Designing a minibinder against a Panagrolaimus DUF4440 protein

How does a helical protein grip a surface built mostly of strands, where greasy and aromatic side chains lie beside acids and lysines? Burying nonpolar groups usually pays, but taking water away from a charge is costly unless a partner replaces it. This site, on a DUF4440 domain-containing protein from Panagrolaimus, poses that problem.

The target sequence is: MTFSKEEAEKVKKHFHDETMKYFMAKDVKGLTSLYHPDAVLIHQGKWCAYGTDEISKKNEEIVNMTWDFDIKEVSTEATGDGKFVVHKSEFTGKQDPSKKGWFAQIYMKGEDGKYLIVHDIFSM

The starting binder, 90 residues long, is: MRRRRRDEDDEDSEELLELLEEIFDEDYREDARRDRDGVAAFGFVVFAAVSAFLDDNPEAKKKAKELAREFGRKYPRFARAAQRYIDLLD

Every structure and outcome here comes from computation, and none from experiment. The starting binder has no reliably predicted position on the target. Each mutant is compared with the template, the best design so far, and mutations always refer to the binder.

Q: A40M: good idea or bad idea for binding?

A: Good idea; predicted affinity rises. The binder now takes a definite position, with M40 of helix 2 lying against target I42, G45, K46, W47 and C48. Long, flexible methionine probably covers a patch that alanine cannot reach. This mutant becomes the template.

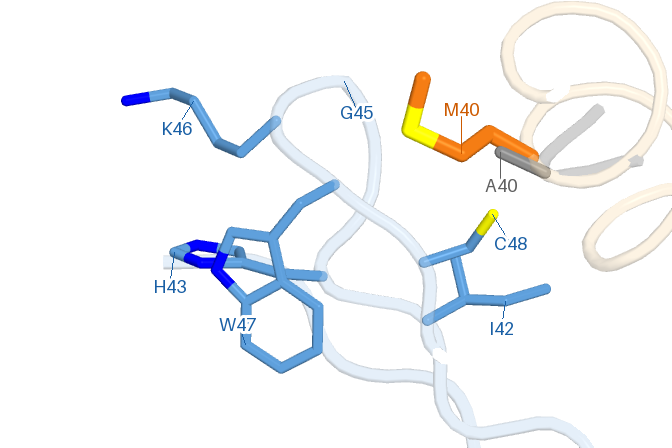
A40M, with the old side chain in gray, the new one in orange, and target I42, H43, G45, K46, W47 and C48 in blue. Only one of the repeated predictions is pictured each time, with dashes for its possible hydrogen bonds; the text counts only contacts that most of the models share.

Q: Is F24Y deleterious to binding?

A: No, it is predicted to be neutral. In helix 1, phenylalanine touches target D38 and V118, whereas tyrosine touches target H36 and D38. The trade seems even, and the template keeps F24.

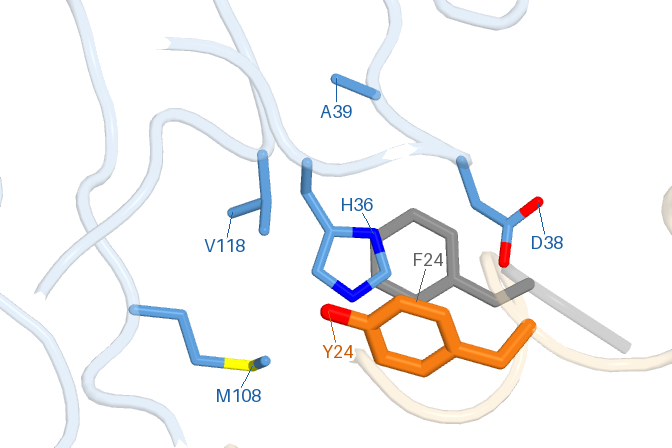
F24Y with target H36, D38, A39, M108 and V118.

Q: What is the binding outcome of L17A, V39I and V50I?

A: No meaningful predicted change, although the binder moves. Position 17 in helix 1 leaves target K83 and F84 for T79. In helix 2, position 50 swaps target I106 for V86, and position 39 eases off target C48. A new salt bridge from binder E21 to target K83 may offset the losses. None of the mutations is kept.

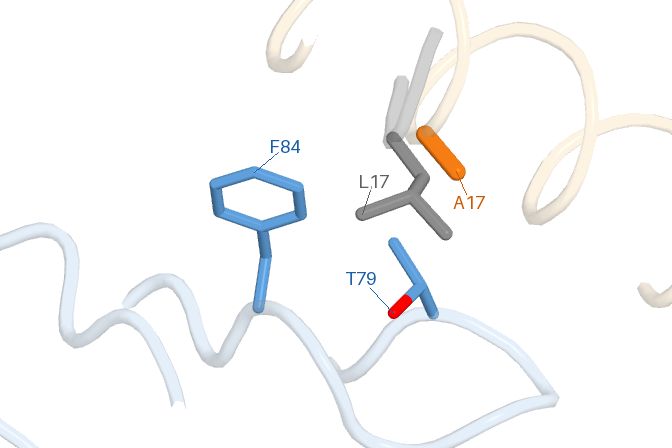
L17A with target T79 and F84.

Q: Is R29F a good idea or a bad one?

A: A bad one; predicted binding drops steeply. R29 in helix 1 forms a salt bridge with target D38 and rests on target Y50. Phenylalanine cannot replace the charge, which may be why the mutant has no dependable placement. R29 stays.

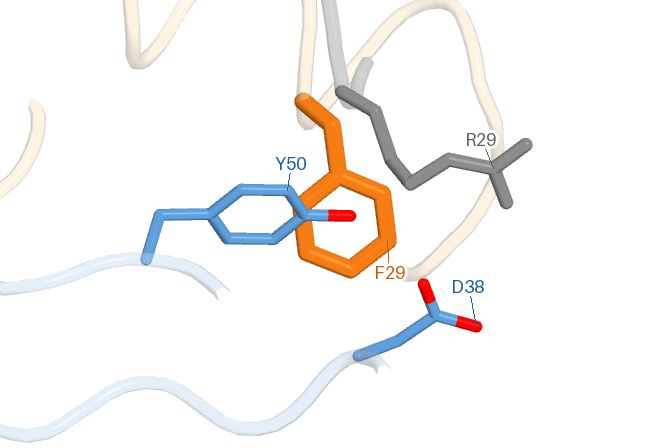
R29F, overlaid on the template's pose, with target D38 and Y50.

Q: Does K74R harm binding?

A: Yes, it is predicted to, and the docking becomes uncertain. K74 in helix 3 makes no lasting target contact, and arginine keeps its charge, so the contacts do not explain this. K74 stays.

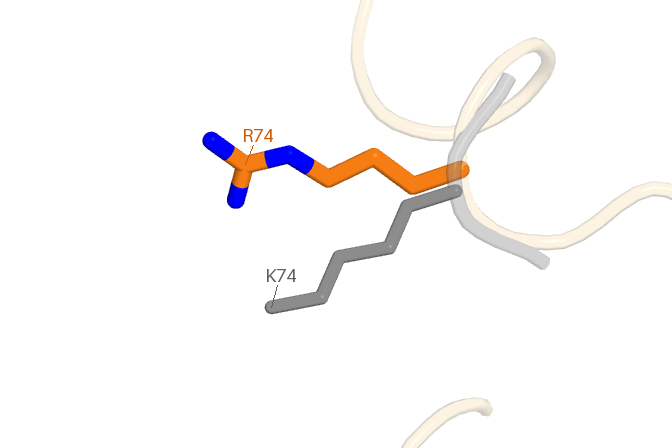
K74R, with no target residue near enough to draw.

Q: What does F24L do to binding?

A: Little, by prediction. Leucine keeps the contacts with target D38 and V118 and adds target H36 and M108. An aromatic ring seems dispensable here in this template, which remains unchanged.

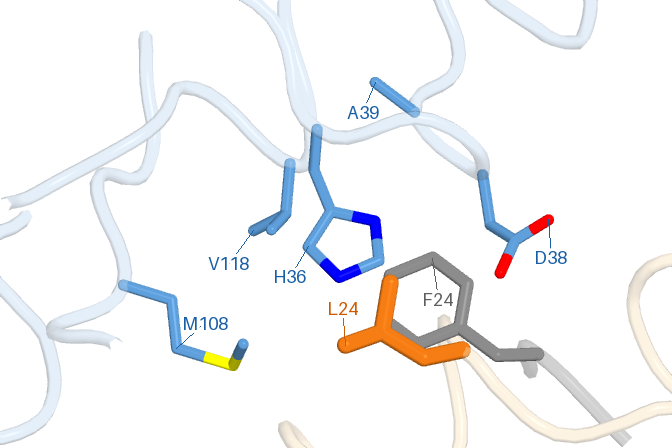
F24L with target H36, D38, A39, M108 and V118.

Q: D9L, L17F and V50P: good idea or bad?

A: Bad; predicted binding falls sharply. In the template, loop residue D9 meets target G80, L17 meets target K83 and F84, and V50 meets target I106. The mutant cannot be placed reliably. Proline may disrupt helix 2, but its effect is not isolated. All three are discarded.

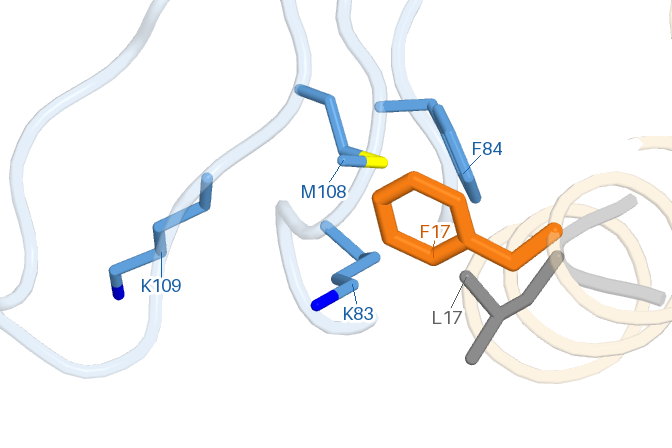
L17F, overlaid on the template's pose, with target K83, F84, M108 and K109.

Q: Are D10P, L17V and D55S deleterious together?

A: No, they are predicted to be advantageous. Loop residue D10 sits near target D81, and D55 of helix 2 near target E77, so neutral replacements plausibly relieve repulsion while hardly touching the target. V17 retains target K83 and F84 and adds T79, and binder E21 gains a salt bridge to target K83. All three enter the template, with credit unresolved.

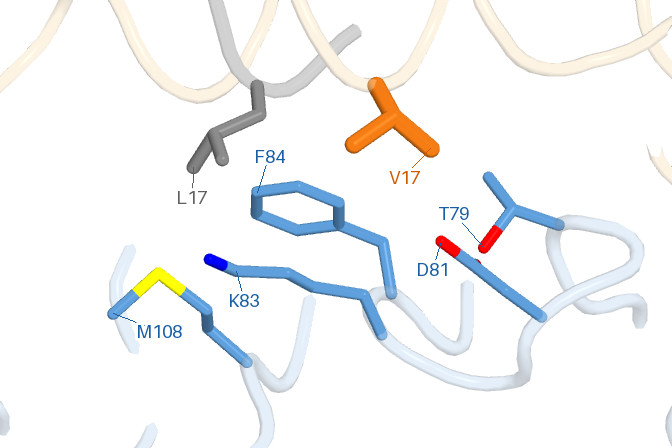
L17V with target T79, D81, K83, F84 and M108.

Q: What is the binding outcome of D7E, E21K and S55N?

A: A predicted reduction. E21 in helix 1 pairs with target K83 and leans on target F84, while lysine only grazes K83, a like charge. Loop position 7 also loses a backbone hydrogen bond to target T2, and position 55 still just brushes target E77. Charge reversal is a likely contributor. The template stands.

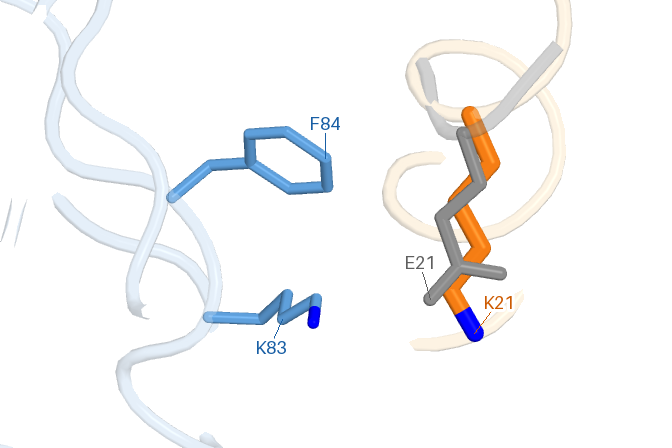
E21K with target K83 and F84.

Q: D25R, V46L and F47L: good idea or bad?

A: Good; modelled affinity rises. In helix 2, L47 keeps target K88 and A104 and adds W102, while L46 skims target H119. Position 25 has no persistent contact before or after. Binder F24 gains target F84 and H119, and binder Y28 gains target V40, suggesting a better overall fit. All three carry forward.

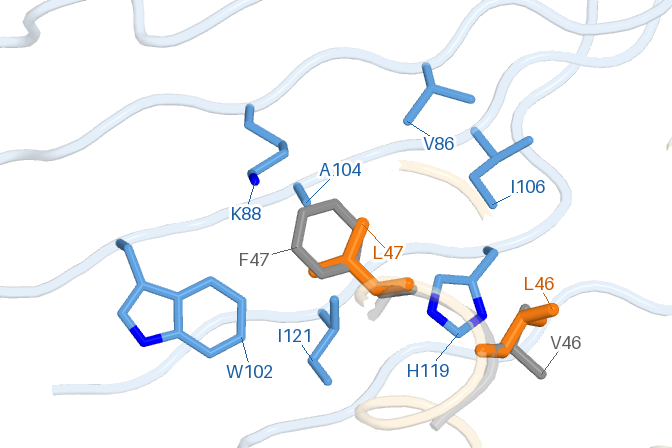
F47L and V46L with target V86, K88, W102, A104, I106, H119 and I121.

Q: Are F24Y, R36Q and V39A deleterious together?

A: Yes, severely so in the prediction, which finds no trustworthy arrangement. The template's F24 now nestles among target F84, I106, V118 and H119. R36 in helix 2 forms a salt bridge with target E54 and a hydrogen bond to the backbone of target C48, a residue that V39 also touches. A buried hydroxyl or the lost charge pair could be responsible. None is kept.

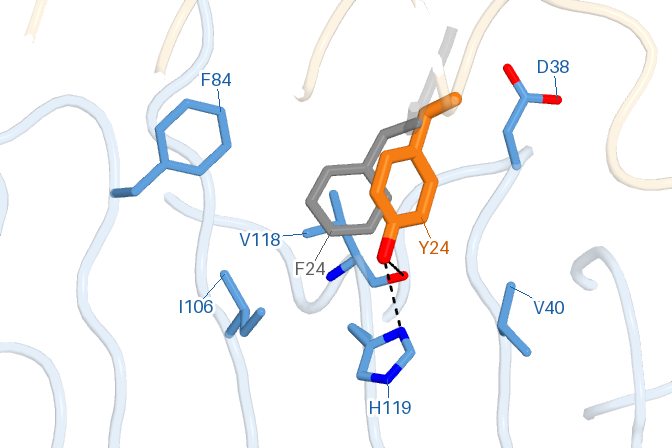
F24Y with target D38, V40, F84, I106, V118 and H119.

Q: What does E14S do to binding?

A: It brings a predicted improvement. Neither side chain at this helix 1 position holds a steady target contact, so the contacts offer no explanation. S14 joins the template.

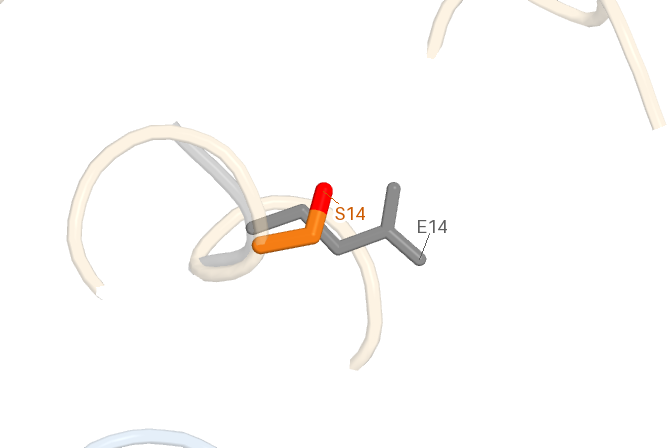
E14S, with no target residue near enough to draw.

Q: E21L with S51A: good idea or bad?

A: Good; computed affinity rises. Position 21 gives up its salt bridge to target K83, but leucine lies against target F84 and V118, a nonpolar pair that probably suits it. Binder S14 now hydrogen-bonds to target D81. Position 51 in helix 2 touches the target only lightly either way. Both mutations are adopted, and neither can claim sole credit.

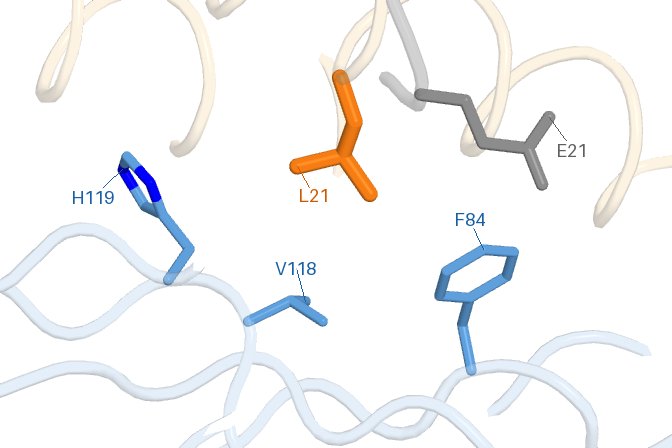
E21L with target F84, V118 and H119.

Q: Do F44H and L54V harm binding?

A: No, the pair is predicted to be neutral. In helix 2, histidine preserves the contact with target W102, and valine keeps target E77, A78 and V86 while losing T79. Enough packing apparently survives. The template is unchanged.

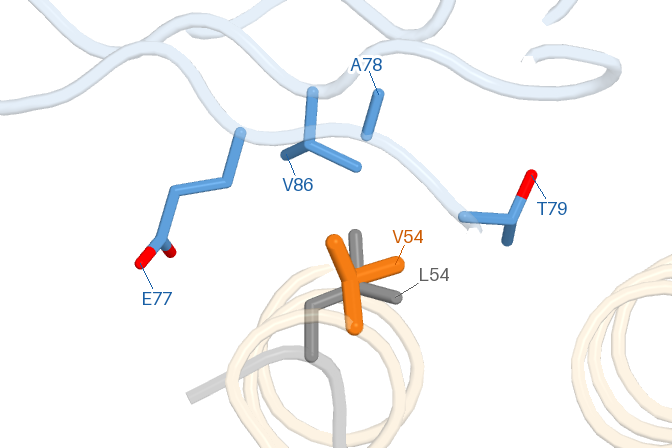
L54V with target E77, A78, T79 and V86.

Q: What is the binding outcome of F24Y alone on this template?

A: A large predicted reduction. F24 rests on target V40 and H119, but tyrosine holds no stable contact and the binder shifts. The same mutation is neutral earlier, when the ring lies by target D38. Perhaps that setting accommodates a hydroxyl and this one does not. F24 stays.

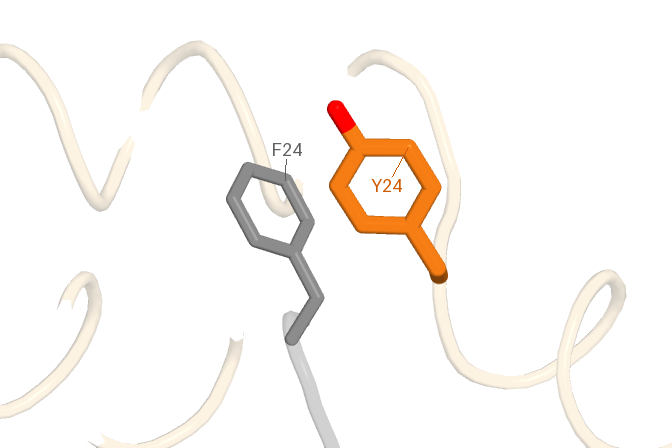
F24Y, with the old binder overlaid on the new pose and no target residue near enough to draw.

Q: V39A alone: good idea or bad?

A: Neither, really; predicted binding holds steady. Valine and alanine both merely brush target I42 and C48. This suggests V39A contributes little to the earlier loss with F24Y and R36Q, though the template differs. V39 stays.

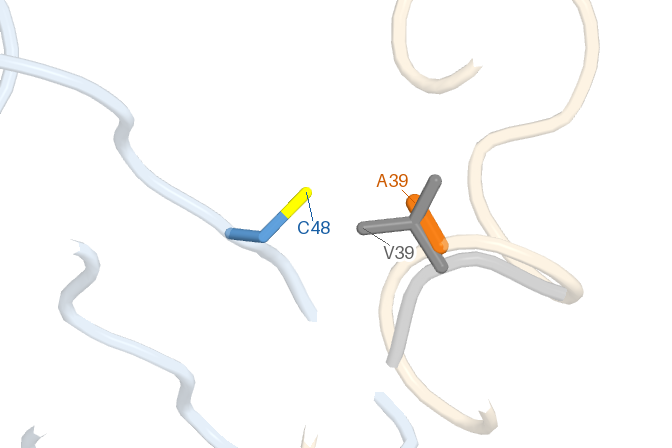
V39A with target C48.

The best design is the template reached with E21L and S51A, predicted to bind far better than the start and with a confidently modelled interface. It carries D10P, E14S, L17V, E21L, D25R, A40M, V46L, F47L, S51A and D55S.

Its sequence is: MRRRRRDEDPEDSSELVELLLEIFREDYREDARRDRDGVMAFGFVLLAAVAAFLSDNPEAKKKAKELAREFGRKYPRFARAAQRYIDLLD

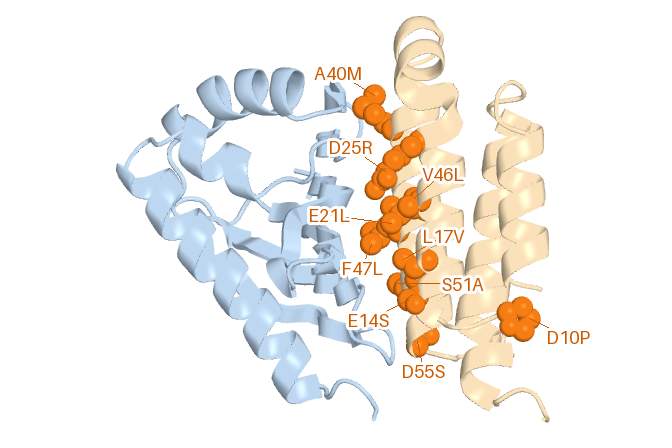
The final complex, with the target pale blue, the binder pale orange and side chains that differ from the start as orange spheres.

The predictions favor two helices laying nonpolar side chains across the target's strands. On helix 2, the clearest gain comes from methionine at 40, against target I42 and G45 through C48. Alongside it, a ring at 44 and leucine at 47 cover target W102, while aliphatic residues at 50 and 54 meet target I106 and V86. On helix 1, V17 and L21 cover target F84, and F24 meets target V40 and H119.

Around that core, the predictions favor serine at 14, neutral residues at 10 and 55 near the target's acids, and arginine at 29, which in the final design pairs with target E54. Binder R36 supplies a hydrogen bond to the target's backbone, and binder E18 pairs with target K83. The predictions disfavor phenylalanine at 29, arginine at 74 and, in the later interface, tyrosine at 24. Lysine at 21, glutamine at 36 and proline at 50 are also suspect, though each appears only alongside other mutations.